# A nanobody interface on a nucleotidyl transferase domain protein

## The starting interface

The starting design is a 112-residue nanobody that sits against a helix and the following loop of a polymerase nucleotidyl transferase domain-containing protein from a Leptospiraceae bacterium. All structures and binding effects here are computed, not measured. Numbering is sequential along each chain and follows no antibody scheme.

Target: MIPPFNTHPLVRQYNDIKKYFRKYETDLSRERIHEFREYARLIDLANMHVAFDITGSLNFGMTVDQSDVDVVLYVHCDDHGLTECTRDNCGKFRDIETQILQTLIRAYAARRHDLQIIDCVNLTLLGHELDRGNAEADIVLRFAFYRSICRSINAALLRPYHLKLQNNSQLVEDLKPHLFAVFDGLCNSSQHRLSMRKYQERLRAMDVAIPDSILTQIRNHLDDFADYDRNEEVLGRLHE

Starting design: EVQLVESGGGLVQAGGSLRLSCVASGITLKGKSLAWYRQPPGNERDWVATIIRDVTAEADSVKGRFTVSRDNAKNTLYLQMNSLEPEDTATYYCWDKSDDIWGQGTLVTVSS

Structure prediction before any mutation:
């Protein structure tokens, strides 16, 4: 499945840089992906189906012992109507999160990193909002964002929803301004800049000499937002 | 100054109970991954229990006897220890896993 927004420069830059880092994927990253794949399989045997989108260092294949593990959970839920799954209103989310954390806490007991489910996407609500073509629904925007840049575990569960998005050209066009604003915010964040630096350091620790072309791509990716902010500030000073 | 300070240890007879407290200062425990470890005399530190948000897990050797909990308003992590056995004798440490900060430890001695 090709993400519908991959022609956008920021999305393409993000994914090209990620592809380079993933050529040197760490053994720990592979193990973490395997663990989530096995967990999804075990839940499937219990006739409950989940998928994960992988974020952060794991998404880049650059996980080390100190790296946090941040994931997006996908689950079908209609226990509280067609509403977002939150820890406050959704027993299914809490029960799945508890099972994941209890299963993985023992594996991680001596390690510093944290495991966090940073978002729960209710596939039942998502399907409804995609069928309505609702570009104003936050869940649709979040799904489009994750589909643009995340690695997925049990992606087969997500395929029908990806197709609903991909095949709705008007929805894709309506989402572009919102998605670009989210990417602008991401690329301007200090956390994203720090992550790019950490991943470069990890490659260097593996004796990988990073080509100047890749360093330039990273710089341009980060500088597009810095240049915009710098230009806006200069223009403001000129009008004083 | 950031620190974790354990208290509540002491001498207790087998079958007894103790509640350990870990009070944080200079940091907020809300939202953190927190754990209890113990170090028996002459041995390495062993994992006892972990709390992440509202989710807890305990080592098999203490499951059903020990309960970890958190009071965010008091910025305190607790370990309730019931049905204590001589094998539970150890120095107990709290750990803010998120920030990699350890307390100084509190000694628990369980007599037969």
């Amino acid at each position: 499945m090709i993400p519908p927004f991959n022609t956008h420069p920021l999305v393409r830059q993000y994914n090209d840089i990620k592809k380079y880092f993933r050529k040197y994927e760490t053994d720990l990253s592979r193990e973490r992906i395997h663990e989530f794949r096995e967990y999804a399989r075990l839940i499937d045997l219990a006739n409950m189906h989940v998928a994960f989108d992988i974020t952060g260092s794991l998404n880049f294949g650059m996980t080390v012992d100190q790296s946090d593990v941040d994931v997006v959970l996908y689950v079908h839920c209609d226990d509280h109507g067609l509403t977002e799954c939150t820890r406050d209103n959704c027993g299914k989310f809490r029960d799945i999160e508890t099972q994941i954390l209890q299963t993985l806490i023992r594996a991680y007991a001596a390690r510093r990193h944290d495991l966090q489910i940073i978002d729960c996407v209710n596939l039942t609500l998502l399907g409804h909002e995609l069928d309505r073509g609702n570009a104003e629904a936050d869940i649709v925007l979040r799904f489009a964002f994750y589909r643009s840049i995340c690695r997925s575990i049990n992606a087969a569960l997500l395929r029908p929803y990806h197709l609903k998005l991909q095949n709705n050209s008007q929805l894709v066009e309506d989402l572009k301004p919102h998605l670009f604003a989210v990417f602008d915010g991401l690329c301007n964040s200090s956390q994203h800049r720090l992550s790019m630096r950490k991943y470069q350091e990890r490659l260097r620790a593996m004796d990988v000499a990073i080509p100047d072309s890749i360093l330039t791509q990273i710089r341009n990716h980060l500088d597009d937002f810095a240049d915009y902010d710098r230009n806006e500030e200069v223009l403001g000073r000129l009008h004083e | 100054e950031v620190q974790l300070v354990e208290s509540g240890g002491g001498l207790v007879q087998a079958g007894g109970s103790l509640r350990l407290s870990c009070v944080a200062s200079g940091i907020t425990l809300k939202g953190k991954s927190l754990a209890w470890y113990r170090q028996p005399p002459g041995n390495e530190r062993d994992w006892v229990a972990t709390i992440i948000r509202d989710v807890t897990a305990e080592a098999d050797s203490v499951k059903g006897r020990f309960t970890v909990s958190r009071d965010n308003a008091k910025n305190t992590l607790y370990l309730q220890m019931n049905s204590l056995e001589p094998e539970d004798t150890a120095t107990y440490y709290c750990w803010d896993k998120s920030d990699d900060i350890w307390g100084q430890g509190t000694l628990v001695t369980v007599s037969s």

Along the helix, the binder's Trp47, Thr50, Ile52 and Ala57 gather around target Ile105, while its Val55 covers target Thr98 and Leu101. At the loop, binder Trp95, Lys97 and Asp100 meet target Arg112.

## CDR1 and CDR2 along the loop and helix

Trial 1 changes binder serine 33 to glutamate, and the complex is predicted to form far more readily. Serine's hydrogen bond to target Asp114 gives way to a salt bridge with target Arg111, which probably outweighs having two acids close together. Binder Arg53 also switches its salt bridge from target Glu97 to Asp114. This design becomes the incumbent, the best so far and the base for further substitutions.

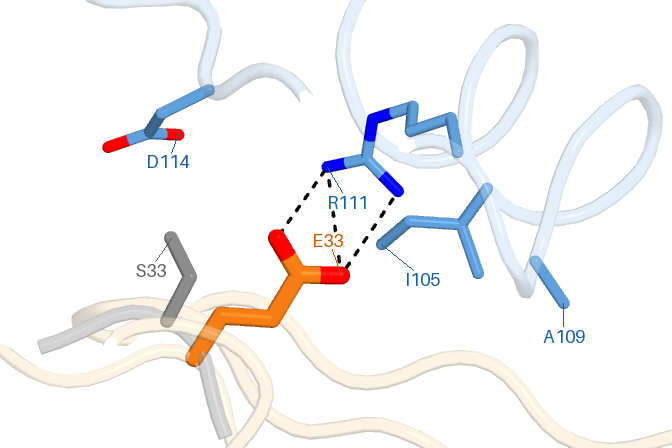
Serine 33 (gray) to glutamate (orange), with target Arg111 and Asp114 among the residues in blue. Dashes in these pictures mark polar contacts in a single prediction; the text goes by what most predictions agree on, which may be fewer bonds.

Trial 2, threonine 50 to tyrosine with isoleucine 52 to leucine, is computed to be strongly unfavorable for binding. No reliable pose emerges. Thr50 rests against target Ile105, where an aromatic ring may not fit, although the substitutions are not tested separately.

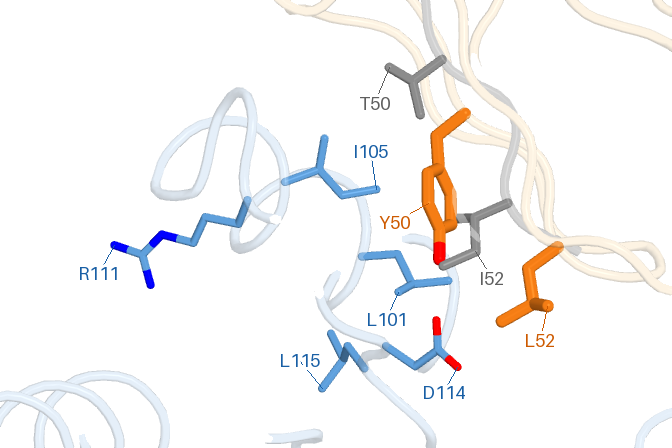
Threonine 50 to tyrosine and isoleucine 52 to leucine, with target Leu101 and Ile105.

Trial 3 grafts on arginine 53 to threonine, alanine 57 to glutamine, glutamate 58 to lysine and tryptophan 95 to leucine, greatly loosening the predicted grip. Placement becomes uncertain. Plausible costs include losing Arg53's salt bridge to target Asp114 and putting a lysine near target Arg106.

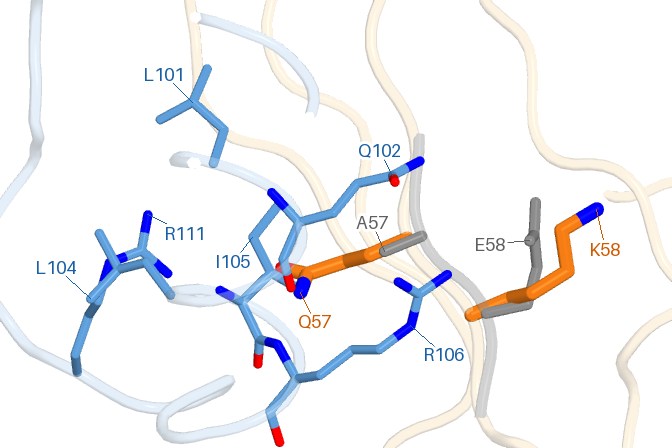
Alanine 57 to glutamine and glutamate 58 to lysine, overlaid on the earlier pose with target Ile105 and Arg106.

## The charged patches at target Arg106, Arg111 and Asp114

In trial 4, with glutamate 58 to tyrosine and lysine 97 to arginine, the complex is expected to form more readily. Arg97 keeps lysine's hydrogen bond to the target Arg111 backbone and adds a salt bridge to target Asp114. Tyr58 makes a backbone hydrogen bond with target Arg106, which also pairs with binder Asp60, and binder Arg53 returns to target Glu97. Either substitution could drive the gain, and both enter the incumbent.

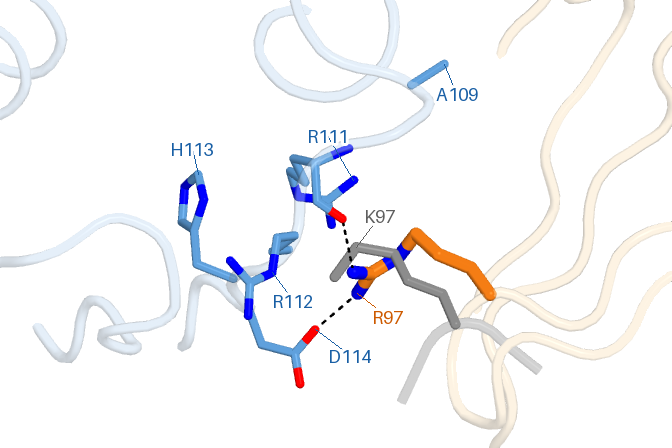
Lysine 97 to arginine, with target Arg111 and Asp114.

Trial 5 combines glutamate 33 to aspartate, isoleucine 52 to valine, tryptophan 95 to tyrosine and arginine 97 to glutamate; the predicted effect is strongly unfavorable. The pose is unresolved, but a shorter acid may miss target Arg111, and Glu97 in the binder would probably repel target Asp114.

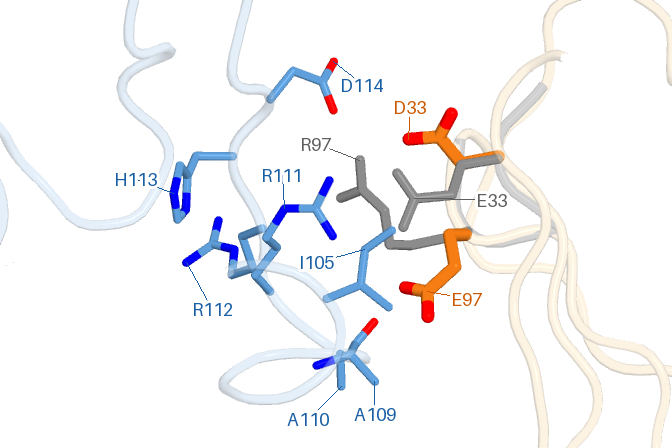
Arginine 97 to glutamate and glutamate 33 to aspartate, overlaid on the earlier pose with target Arg111 and Asp114.

Trial 6 introduces tyrosine 58 to glutamate and aspartate 100 to glutamine, leaving the modelled grip about the same. Target Arg106 loses its bonds to binder positions 58 and 60, while position 100 stays free of lasting contacts. The incumbent stands, and the result suggests that Arg97 supplies most of the gain in trial 4.

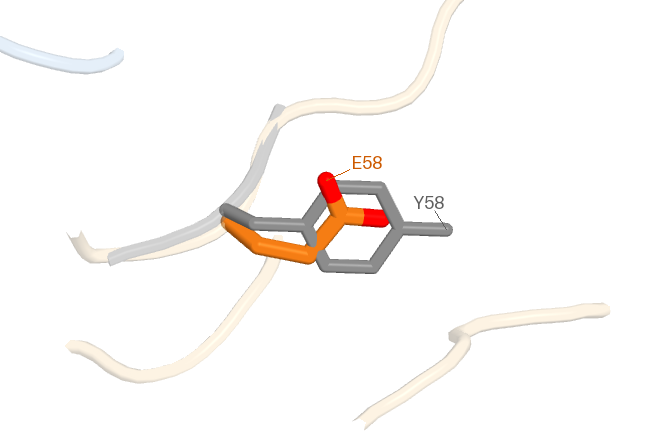
Tyrosine 58 to glutamate, with no target residue near enough to draw.

With trial 7's glycine 31 to leucine, glutamate 33 to arginine, tyrosine 58 to glutamate and arginine 97 to lysine, the complex is predicted to form far less readily. The binder cannot be placed reliably. Charge reversal at position 33, opposite target Arg111, is a likely contributor.

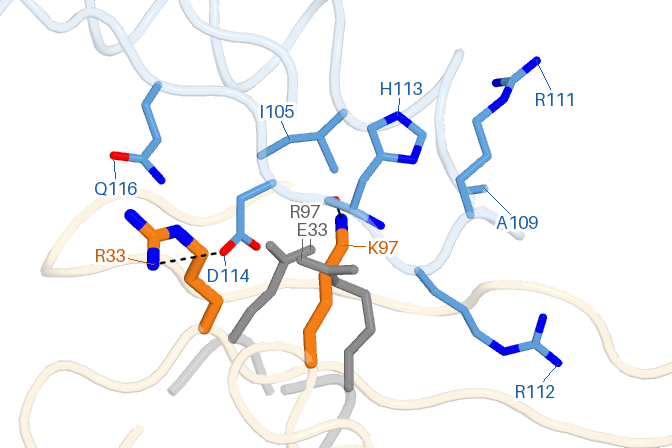
Arginine 97 to lysine and glutamate 33 to arginine, with target Arg111 and Asp114.

Trial 8 comprises arginine 53 to asparagine, tyrosine 58 to valine, alanine 59 to isoleucine and arginine 97 to lysine; the computed effect is unfavorable. Val58 and Lys97 preserve their predecessors' contacts, but Asn53 loses the salt bridge to target Glu97, which may explain the decline.

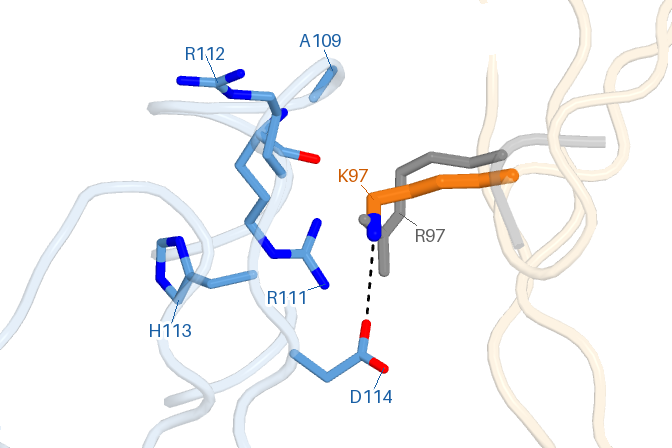
Arginine 97 to lysine, with target Arg111 and Asp114.

## The interface rim and its central contacts

Grafting leucine 29 to arginine and aspartate 100 to glutamine onto the incumbent in trial 9 greatly loosens its predicted grip. Arg29 makes no lasting contact, and Gln100 only grazes target Arg111 and Arg112, yet binder Arg97 loses its salt bridge to target Asp114. An indirect effect on loop shape or charge balance is possible.

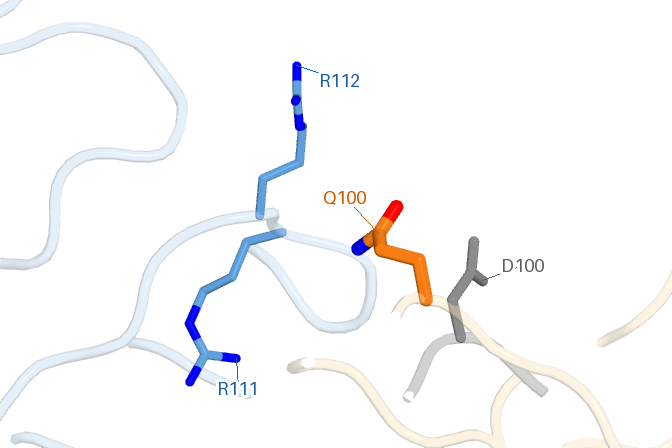
Aspartate 100 to glutamine, with target Arg111 and Arg112.

If the binder takes glutamate 33 to glutamine and alanine 57 to phenylalanine, as in trial 10, the complex is expected to form far less readily. No dependable pose results. Neutral glutamine cannot keep the salt bridge to target Arg111, and phenylalanine may crowd target Gln102 and Ile105, where alanine fits.

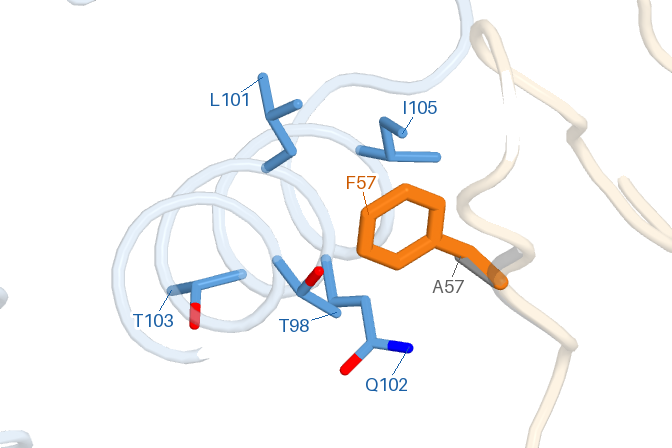
Alanine 57 to phenylalanine, overlaid on the earlier pose with target Gln102 and Ile105.

Trial 11, valine 55 to leucine with arginine 97 to leucine, is strongly unfavorable for predicted binding. The geometry is uncertain, but Leu97 has no charge to offer target Asp114, and Leu55 may be too long for valine's place against target Thr98 and Leu101.

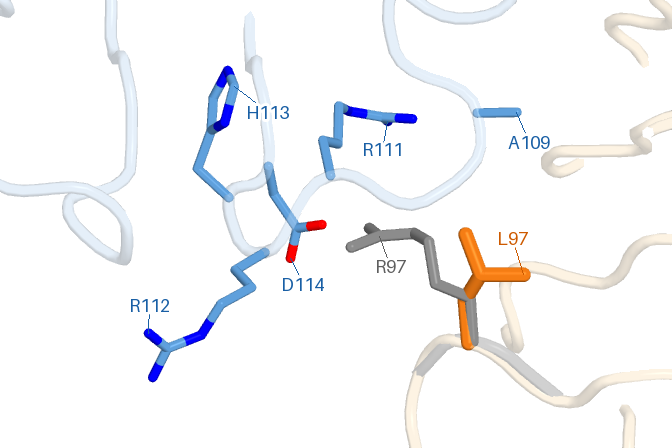
Arginine 97 to leucine, overlaid on the earlier pose with target Arg111 and Asp114.

Trial 12 applies glutamate 33 to aspartate and arginine 97 to glutamine, sharply weakening the modelled grip. The binder finds no settled position, perhaps because the salt bridges to target Arg111 and Asp114 are disturbed together.

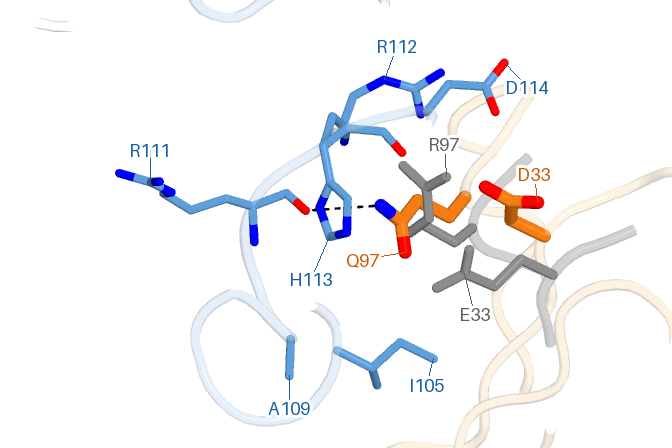
Arginine 97 to glutamine and glutamate 33 to aspartate, with target Arg111 and Asp114.

With valine 55 to threonine and tyrosine 58 to arginine in trial 13, the complex is predicted to form far less readily. Thr55 gains a hydrogen bond to target Thr98 but gives up nonpolar contact with target Leu101. Arg58 retains the backbone bond to target Arg106 while adding positive charge near a basic surface. Either change could outweigh the new bond.

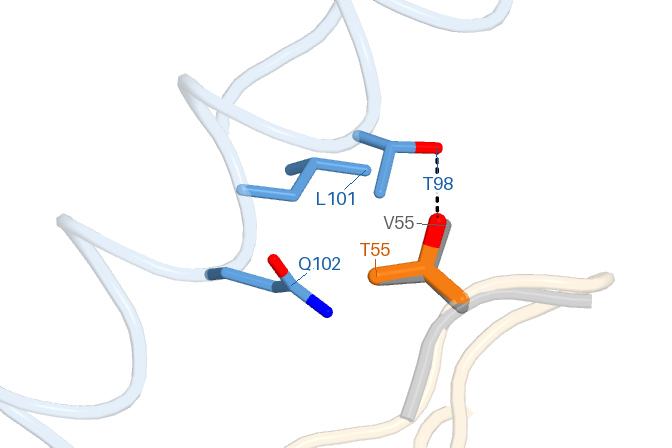
Valine 55 to threonine, with target Thr98, Leu101 and Gln102.

Trial 14, aspartate 99 to serine alone, has a strongly unfavorable computed effect. Neither side chain holds a target contact, but nearby binder Arg97 loses its hydrogen bond to the target Arg111 backbone. Asp99 may help organize CDR3, though the contacts do not fully explain so large a loss.

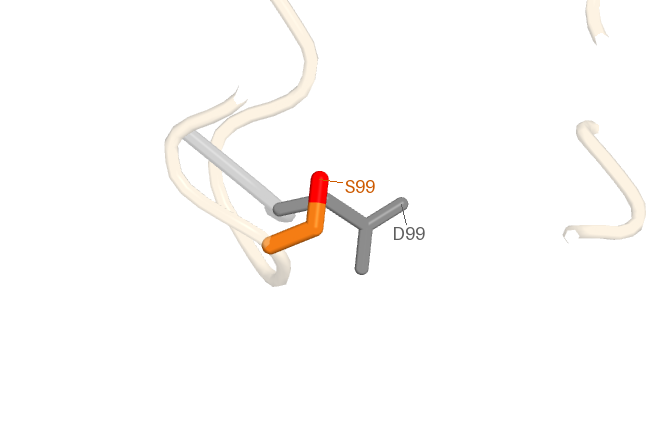
Aspartate 99 to serine, with no target residue near enough to draw.

## The three CDRs across the helix and loop

Trial 15 grafts on glutamate 33 to aspartate and alanine 59 to asparagine, greatly loosening the expected grip. The pose is again undetermined. Ala59 only brushes target Arg106, so a shortened reach toward target Arg111 is a plausible, though unisolated, cause.

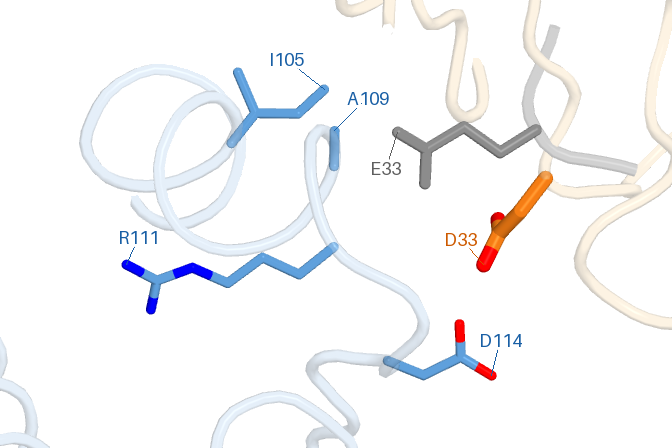
Glutamate 33 to aspartate, with target Arg111 and Asp114.

In trial 16, with arginine 53 to tyrosine, valine 55 to tyrosine, tryptophan 95 to lysine and arginine 97 to threonine, the complex is predicted to form far less readily. No trustworthy arrangement appears, probably because the binder gives up its charged partners for target Glu97 and Asp114 while altering nonpolar contacts with target Leu101 and Ala110.

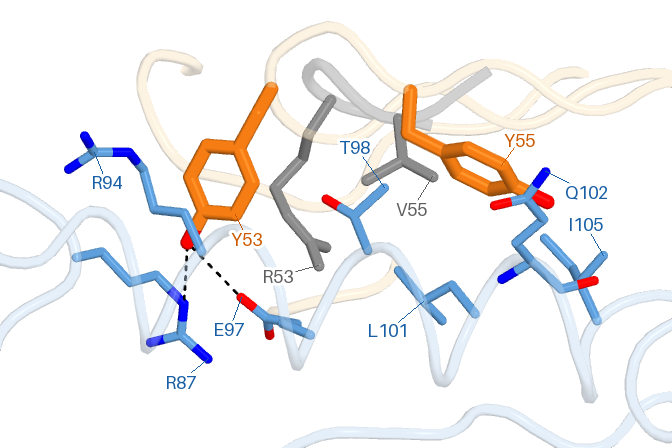
Valine 55 to tyrosine and arginine 53 to tyrosine, with target Glu97, Thr98 and Leu101.

Trial 17 combines glycine 31 to methionine, isoleucine 52 to leucine, serine 98 to asparagine and aspartate 100 to glutamine; the predicted effect is favorable. Where Ile52 only skims target Ile105, Leu52 settles against target Leu101, possibly helped by its different branching. Asn98 lightly touches target Asp114, and Met31 and Gln100 make no lasting contact. None can be credited alone, and all four enter the incumbent.

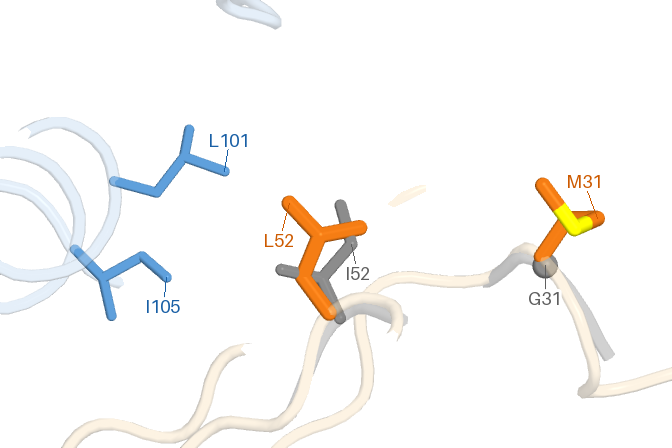
Isoleucine 52 to leucine and glycine 31 to methionine, with target Leu101 and Ile105.

## The whole interface

The best design comes from trial 17 and also carries the substitutions of trials 1 and 4. Its modelled interface is well defined, and its predicted binding is far better than at the start.

Final design: EVQLVESGGGLVQAGGSLRLSCVASGITLKMKELAWYRQPPGNERDWVATILRDVTAYADSVKGRFTVSRDNAKNTLYLQMNSLEPEDTATYYCWDRNDQIWGQGTLVTVSS

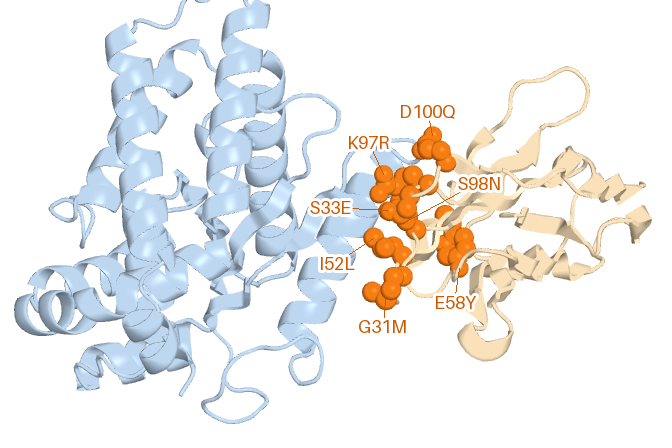
The final complex, with the target pale blue, the binder pale orange and side chains changed from the start as orange spheres.

At the target's loop, the predictions favor two long, oppositely charged binder side chains: Glu33 for target Arg111 and Arg97 for target Asp114, with binder Trp95 covering target Ala110. Along the helix, they favor nonpolar Leu52 and Val55 against target Leu101, and Trp47 with small Thr50 and Ala57 around target Ile105. Binder Arg53 and Asp60 flank this patch, pairing with target Glu97 and Arg106, respectively.

Binder positions 58 and 100 appear more tolerant. The predictions argue against shortening, neutralizing or reversing the binder's Glu33, removing positive charge at 53 or 97, and adding bulk at 50, 55 or 57, although this evidence comes from combined substitutions. They also favor keeping binder Asp99, despite its lack of a lasting target contact.